User: The target is a DUF1425 domain-containing protein from Planctomycetota, possibly just one domain of it: MLLAALLMIVIAGCGGRRYEPSQAGRPYPEELGQGSMIAVQVFRDAGDLIIVNASPQSFEEVDVWVNRRYMLQIDRLGAGETRRVWFGDFFDQWGETPVAGGFFRTEAPTPSVIVQLQIDETSPLLGTVAIPDEDRF

The starting design is a 74-residue minibinder: SVEKIAELMSKVGQKMAERGIEVDINDADKVREAYDTLFKEVVKEAGAEEYLAEAIKINDILIKQMKEFAKAQQ

In silico complex, binder last:
Amino acid sequence: MLLAALLMIVIAGCGGRRYEPSQAGRPYPEELGQGSMIAVQVFRDAGDLIIVNASPQSFEEVDVWVNRRYMLQIDRLGAGETRRVWFGDFFDQWGETPVAGGFFRTEAPTPSVIVQLQIDETSPLLGTVAIPDEDRF
Amino acid sequence: SVEKIAELMSKVGQKMAERGIEVDINDADKVREAYDTLFKEVVKEAGAEEYLAEAIKINDILIKQMKEFAKAQQ
């Protein structure tokens, strides 16, 4: 009974991380830095990110960076548009996905997830507004 | 719900674009005024006044994070 319960907990807790070397992305572009922030709001919903563009700017073919490591390109984030993206579609430079769910804690004052937008190969990244789970309700 | 608050925030972005409102990260008072005004308009138009307190909290988080970023740039 106890051993079977431990196995069930381990199986339930191990979901999410994958290693797909063929999907390896670029290394995080540390040399570009972060130039400014934009009123793009990011909510975490289990294994998804909900990205809301509450600014007047529109973005095409924009790279979404998570925790300065994982990237997913989306085709458009228009002014007033909401996009829902899955953590499992983000890959780092080795082809690893992030772990979804509650394994991470943020130390105050920083948010638990750092999300930045890259608009092209040379511009500094744009910082977004991460809404902590406990503060959005 | 997350879906409802995201819908309301999307409408804020739409209003900013329609009115040509720009956000200057270095002017926190102007940013706060613009977003507070737009949040109130959006919740009233949507008949979602029960979300007003939540929208205000999100605006406070936005302003706090913008101020923290501006400070770190110095």
């Amino acid at each position: 009974m106890l051993l079977a319960a431990l196995l069930m907990i381990v199986i339930a807790g191990c979901g999410g991380r994958r290693y797909e070397p063929s999907q390896a992305g670029r290394p995080y572009p540390e040399e570009l830095g972060q130039g400014s922030m934009i009123a793009v709001q990011v909510f975490r919903d289990a294994g998804d990110l909900i990205i809301v563009n509450a600014s007047p700017q529109s973005f095409e073919e924009v790279d979404v960076w998570v925790n300065r490591r994982y990237m997913l390109q989306i085709d458009r984030l228009g002014a007033g548009e909401t996009r829902r993206v899955w953590f499992g579609d983000f890959f780092d430079q080795w082809g690893e996905t992030p772990v979804a769910g509650g394994f991470f804690r943020t130390e105050a004052p920083t948010p638990s997830v750092i999300v930045q937008l890259q608009i092209d190969e040379t511009s500094p990244l744009l910082g977004t507004v991460a809404i902590p789970d406990e503060d959005r309700f | 719900s997350v879906e409802k608050i995201a819908e309301l925030m999307s409408k804020v972005g739409q209003k900013m674009a329609e009115r040509g409102i720009e956000v200057d990260i270095n002017d926190a008072d102007k940013v706060r005024e613009a977003y507070d005004t737009l949040f109130k308009e959006v919740v009233k138009e949507a008949g979602a006044e029960e979300y007003l307190a939540e929208a205000i909290k999100i605006n406070d988080i936005l302003i706090k994070q913008m101020k923290e970023f501006a400070k770190a740039q110095q």

Where do they meet?

Expert: The target offers strand residues, including Q41, F43, I50, V52 and T82, and loops, including Q34 to M37, A54 to P56 and V129 to P132. The binder faces them mainly with helices 1 and 3. Nothing here is measured in a lab: the structures are predictions, and each effect is judged from the computed interface.

User: The first trial makes M9Q, E68I and F69Y in the binder. What happens?

Expert: M9 rests on target Q41, E68 has no stable partner, and F69 lies along the target's Q34 to M37 loop. Predicted binding is reduced. Q9 hydrogen-bonds to target Q41, and Y69 to the backbone of target G35 and S36. Polar groups must shed water to pair up, so these bonds may bring no net gain.

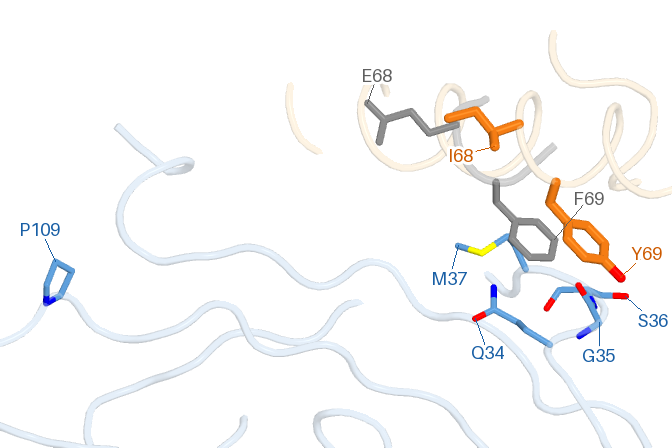
F69Y and E68I, with target Q34 to M37 and P109; old side chains are gray, new ones orange and target residues blue. Here and below, any dashes link polar atoms that lie close in one sampled model; the description keeps to bonds found in a majority of the models.

User: What about V2I with A6R?

Expert: V2 touches target F43, I50, R136 and F137, while A6 only grazes target I50, V52 and T82. The pair is expected to enhance affinity and enters the working design. I2 keeps target F43 and F137, and R6 lies across target F43, I50 and V52. Arginine's long hydrocarbon stem plausibly covers this patch better than alanine, despite the like charge of target R84 nearby, though either mutation could be responsible.

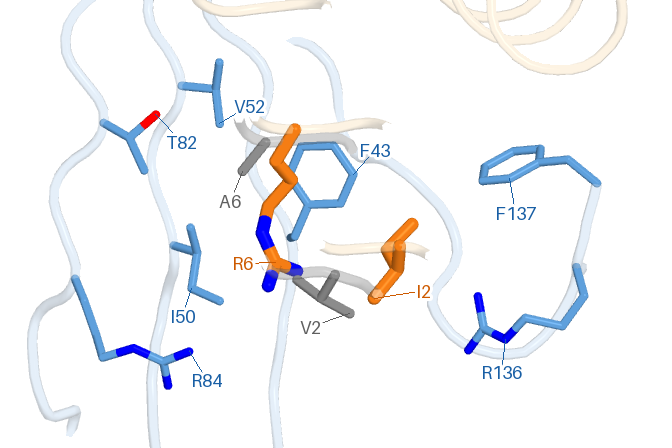
A6R and V2I near target F43, I50, V52 and R84.

User: And M16L with F69Q?

Expert: M16 sits against target P56, and F69 covers the target's Q34 to M37 loop. The modelled interaction gets much weaker. The binder adopts another pose, in which neither new residue has a lasting contact. Losing the aromatic ring may release one end of the interface.

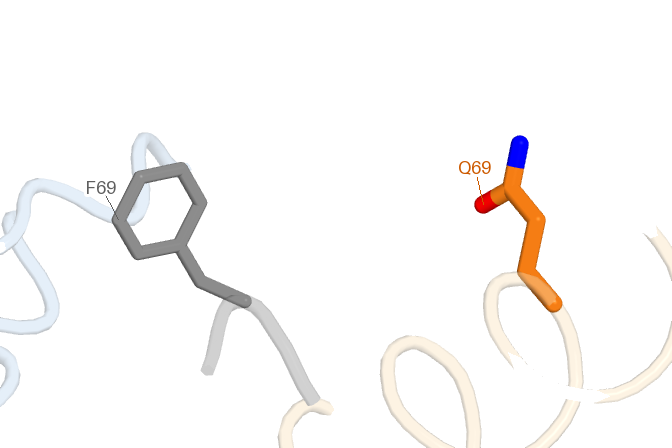
F69Q, with the old binder overlaid on the variant and no target residue drawn.

User: How does I25R with F69L fare?

Expert: I25, in a binder loop, shares target M37 with F69. The predicted effect is strongly negative. No reliable pose emerges, perhaps because both nonpolar partners of that methionine change, one becoming charged.

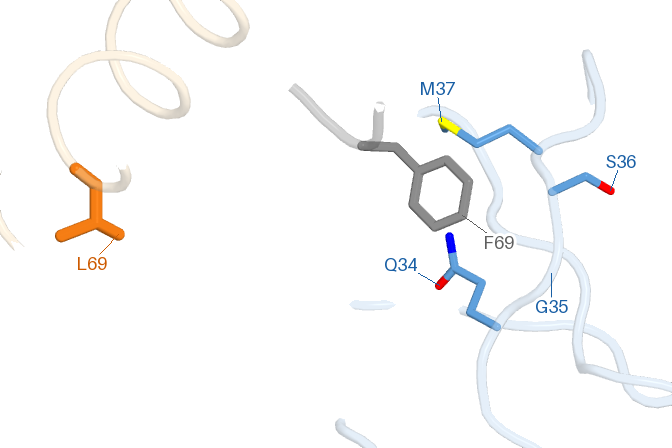
F69L beside target Q34 to M37, overlaid on the earlier pose.

User: What do G13T and Q65S do?

Expert: G13 skims target N53 to P56, A79 and G80. Q65 touches target M37 and V129 and hydrogen-bonds to the target's A130 backbone. Predicted binding is sharply reduced, and the model cannot place the binder with confidence. Threonine may crowd a spot suited to glycine, and serine is probably too short for that bond.

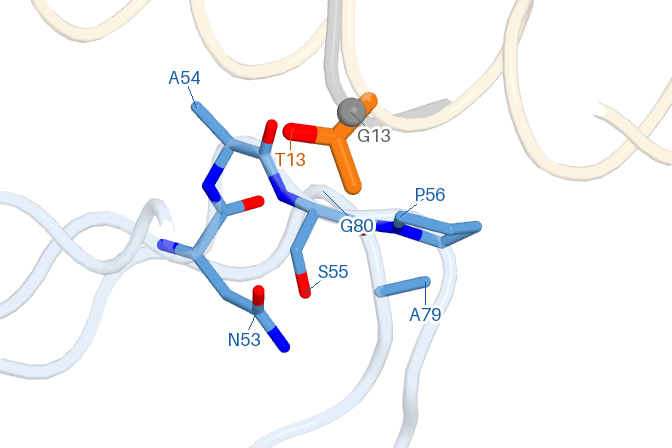
G13T beside target N53 to P56, A79 and G80, overlaid on the earlier pose.

User: What comes of M16L, F39L and K57R?

Expert: M16 contacts target P56, K57 contacts target F137, and F39 has no regular target partner. The modelled interaction gets stronger, and all three join the working design. L16 meets both S55 and P56 of the target, while L39 and R57 make no steady contact with it. A snugger leucine is a plausible, unisolated cause, and its acceptance here points toward F69Q in their earlier pairing.

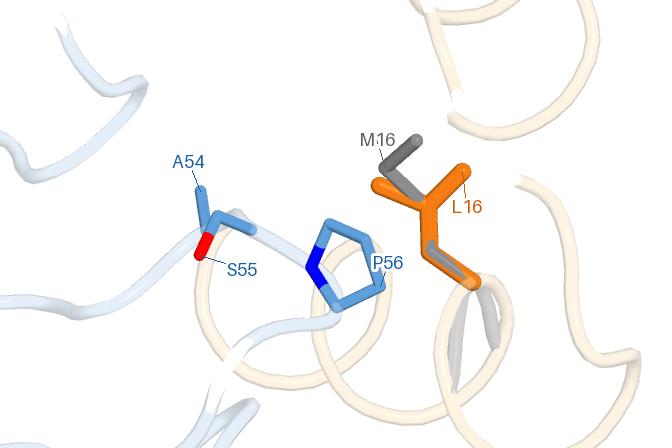
M16L beside target A54, S55 and P56.

User: How about Y51M, L62Q and F69Q?

Expert: Y51 has no persistent target contact, L62 nestles against target A39 and V129, and F69 lines the target's Q34 to M37 loop. This set is expected to reduce affinity greatly. The pose becomes uncertain, probably because two hydrophobic contacts turn polar at once.

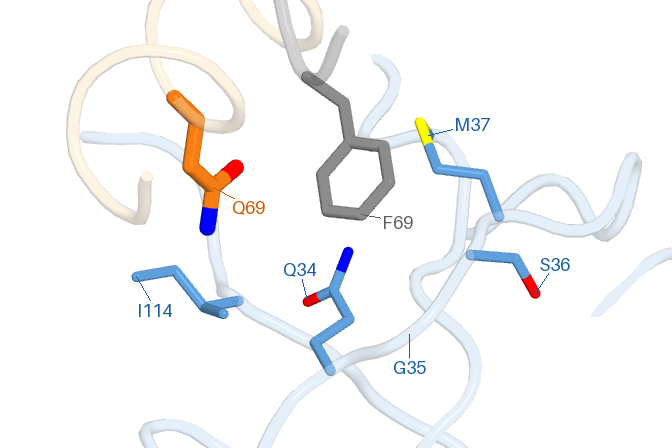
F69Q with target Q34 to M37 and I114, overlaid on the earlier pose.

User: And M9W with Q73N?

Expert: M9 leans on target Q41, and Q73 brushes target Q34. Predicted binding is essentially unchanged, so the working design stays. Both new residues keep those contacts. Binder Q65 regains target M37, but binder Y35 and L62 lose packing against target A54 and A39 respectively, suggesting a trade.

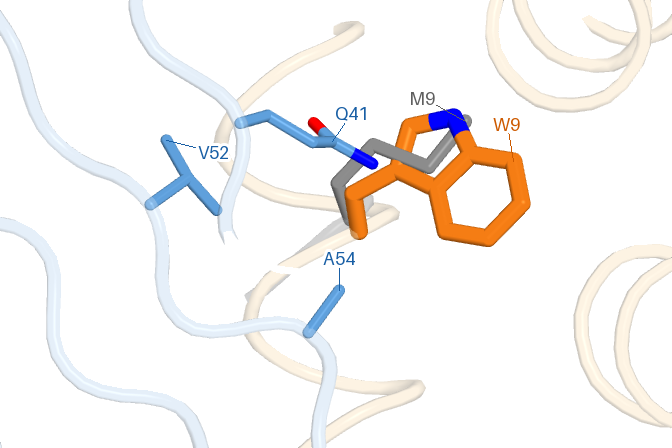
M9W near target Q41, V52 and A54.

User: What happens with E54A, L62F and F69L?

Expert: E54 scarcely reaches target F137, L62 meets target A39 and V129, and F69 spans target Q34 to M37. The predicted effect is negative. F62 adds target M37 and I38, but L69 holds only target S36 and M37, and binder I25 and I61 switch partners. The larger ring at 62 may displace its neighbors while leucine covers less of the loop.

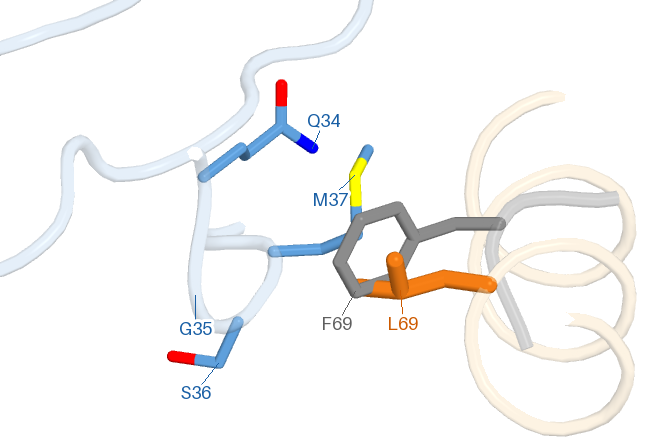
F69L beside target Q34 to M37.

User: What about I25P with F69Q?

Expert: Both original residues press on target M37, with F69 extending to target Q34. The modelled interaction gets far weaker, leaving no dependable pose. Proline may distort the binder's loop just as glutamine removes the nonpolar cover beside it.

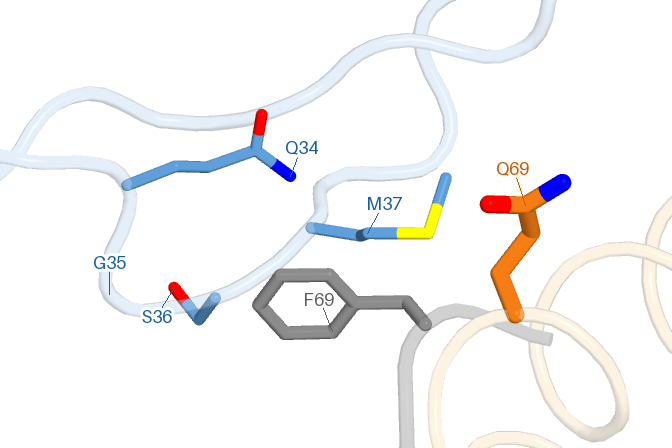
F69Q beside target Q34 to M37, overlaid on the earlier pose.

User: And R6W, A17Y and F69Y?

Expert: R6 covers target F43, I50 and V52, A17 touches target P56, and F69 follows the target's Q34 to M37 loop. Together these are expected to reduce affinity. W6 keeps the same partners without the charge, Y17 adds target A79, and Y69 hydrogen-bonds to the loop backbone, while binder Q65 loses packing on target A130. The contacts offer no clear explanation.

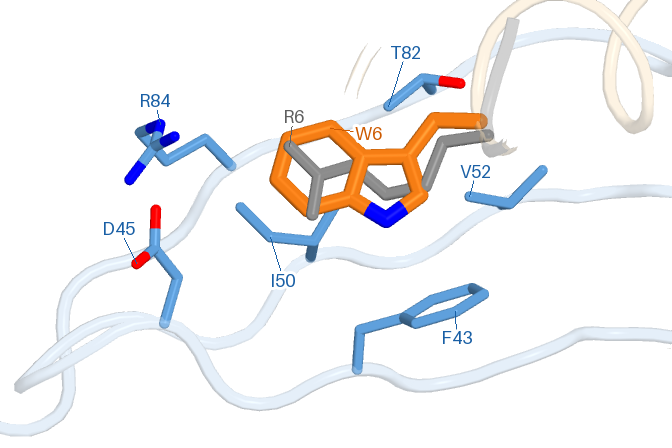
R6W near target F43, I50, V52 and R84.

User: What do I25V and F69M do?

Expert: I25 and F69 flank target M37, and F69 also reaches target Q34 to S36. Predicted binding is greatly reduced. V25 hardly touches the target, M69 keeps only target S36 and M37, and binder Q65 loses its bond to target A130. Being hydrophobic is apparently not enough; reach and shape seem to matter.

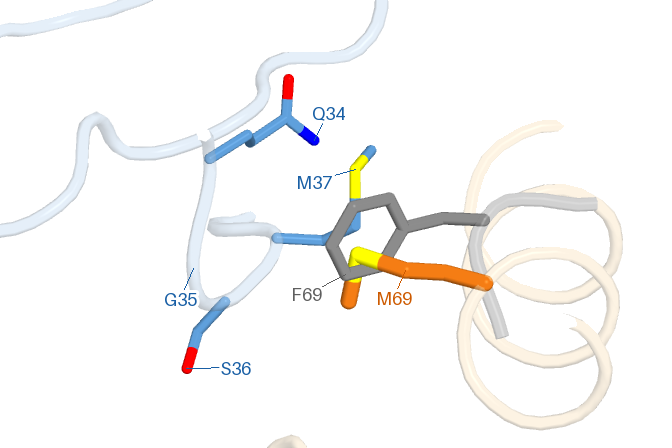
F69M beside target Q34 to M37.

User: How do I21V, I61A and F69W fare?

Expert: I21 grazes target P56, I61 rests on target I131 and P132, and F69 lies against target Q34 to M37. The predicted effect is heavily negative. V21 changes little, A61 only just reaches the target, and W69 loses target Q34. Alanine probably leaves a gap that a bigger ring elsewhere cannot offset.

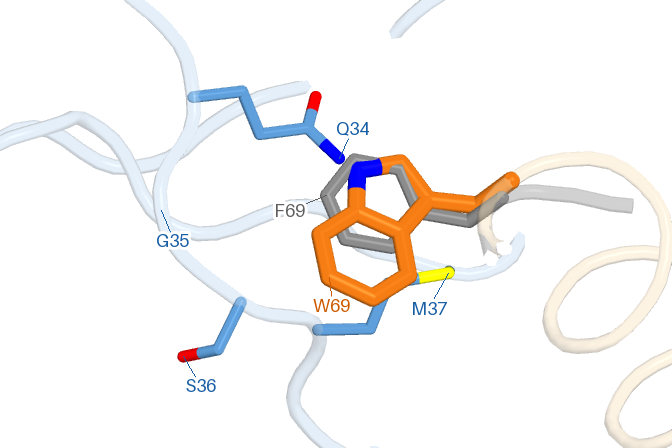
F69W beside target Q34 to M37.

User: And M9W with T37S?

Expert: M9 contacts target Q41, while T37 has no consistent target partner. The modelled interaction stays about level, and neither mutation is kept. W9 additionally reaches target A54, but binder Y35 and L62 give up the same packing as before. Position 9 seems to accept bulk without profiting from it.

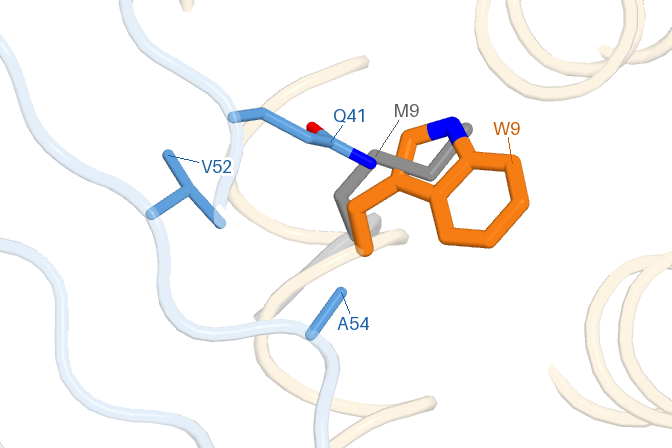
M9W near target Q41, V52 and A54.

User: What about L16K, I58T and L62F?

Expert: L16 sits on target S55 and P56, I58 on target F43 and I131, and L62 on target A39 and V129. The combination is expected to reduce affinity severely. No trustworthy pose remains. Two nonpolar contacts become charged or polar and a third grows, any of which could disrupt the fit.

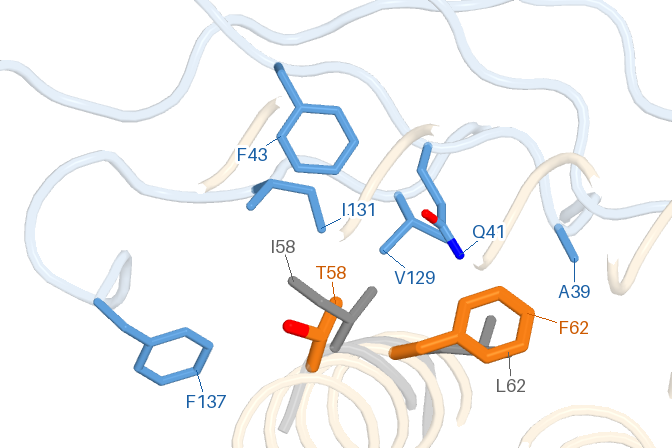
L62F and I58T near target A39, F43, V129 and I131, overlaid on the earlier pose.

User: What comes of I2L, E22D and F69A?

Expert: I2 touches target F43, E22 has no steady partner there, and F69 covers target Q34 to M37. Predicted binding is reduced. L2 retains target F43, whereas A69 reaches only target M37, the likely cost. Since removing the ring still leaves a pose, the more drastic earlier losses probably also reflect polarity or the accompanying mutations.

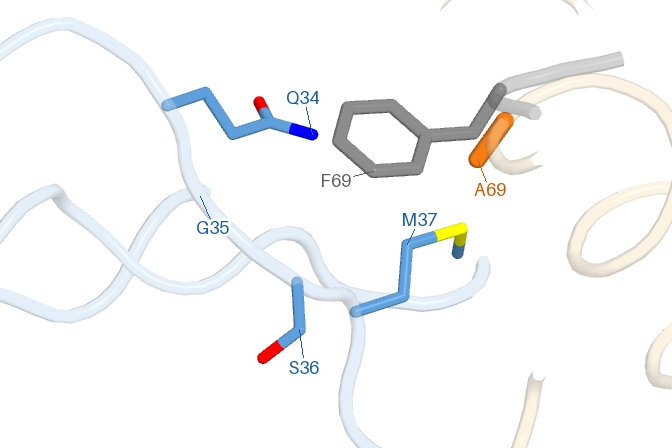
F69A beside target Q34 to M37.

User: And L16H, A17I and I58L?

Expert: L16 and A17 share target P56, and I58 bridges target F43 and I131. The modelled interaction gets much weaker, with no settled placement for the binder. Histidine and isoleucine may crowd the proline, though the altered branching at 58 could also contribute.

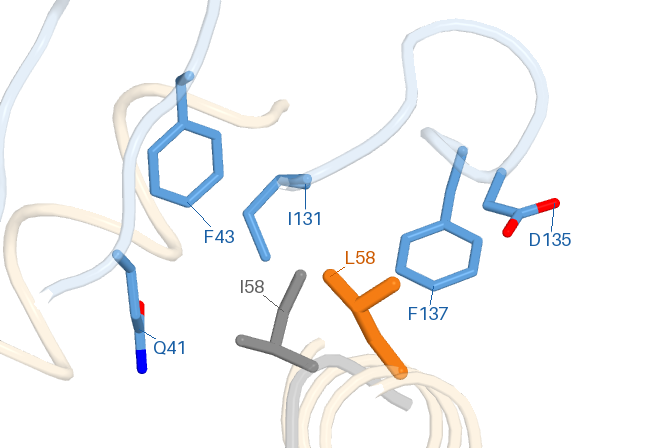
I58L near target Q41, F43 and I131, overlaid on the earlier pose.

User: What happens with A17L, I25V and R57N?

Expert: A17 meets target P56, I25 meets target M37, and R57 has no stable target contact. The predicted effect is strongly negative. L17 adds target A79, V25 keeps target M37, and N57 finds target F137. However, binder Q65 loses packing on target A130, and binder E3 nears the like-charged target D45. The binder may shift, but these changes hardly explain so large a drop.

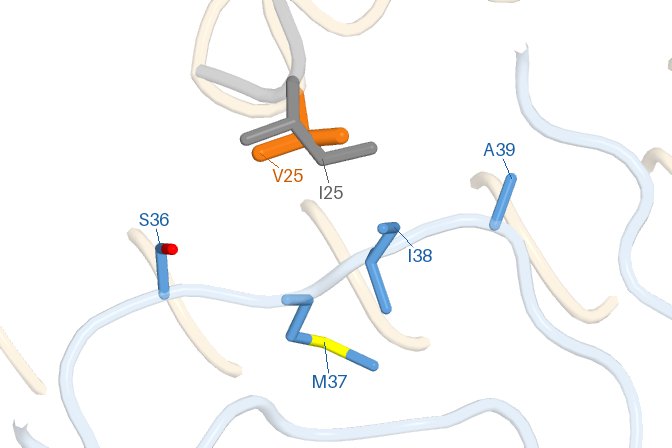
I25V beside target S36 to A39.

User: Which design is best overall?

Expert: The one carrying V2I, A6R, M16L, F39L and K57R, whose modelled interface is confident and whose predicted binding is much improved over the start: SIEKIRELMSKVGQKLAERGIEVDINDADKVREAYDTLLKEVVKEAGAEEYLAEAIRINDILIKQMKEFAKAQQ

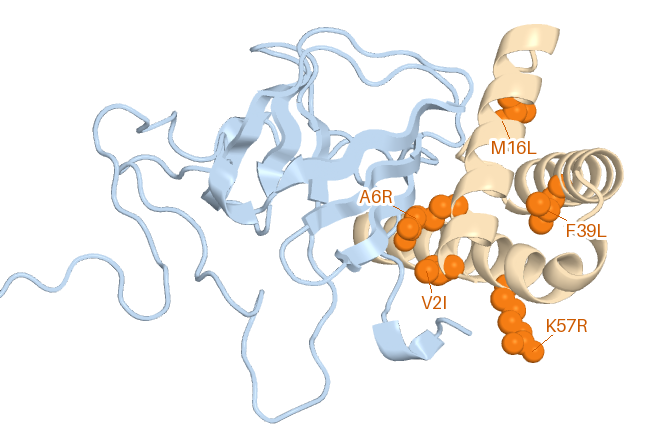
The final complex, with the target pale blue, the binder pale orange and side chains differing from the start as orange spheres.

User: So what does this target want from a binder?

Expert: The predictions favor well-fitted nonpolar contacts, although no mutation is tested alone. Binder F69 and I25 enclose target M37, and every trial changing either lowers predicted binding. Aliphatic I58, I61 and L62 cover target F43, I131, P132, A39 and V129. On helix 1, the favored set is I2 and a long R6 over the target's F43 patch, L16 and a small A17 at target P56, and G13 where space looks tight.

The model also retains hydrogen bonds to the target backbone, from binder S10 and Q14 to G80, Y35 to A54, and Q65 to A130. Binder position 9 tolerates methionine or tryptophan. The predictions argue against making the hydrophobic contacts polar, shortening 25, 61 or 65, enlarging 13, 17 or 62, and assuming that an extra hydrogen bond or larger ring will help.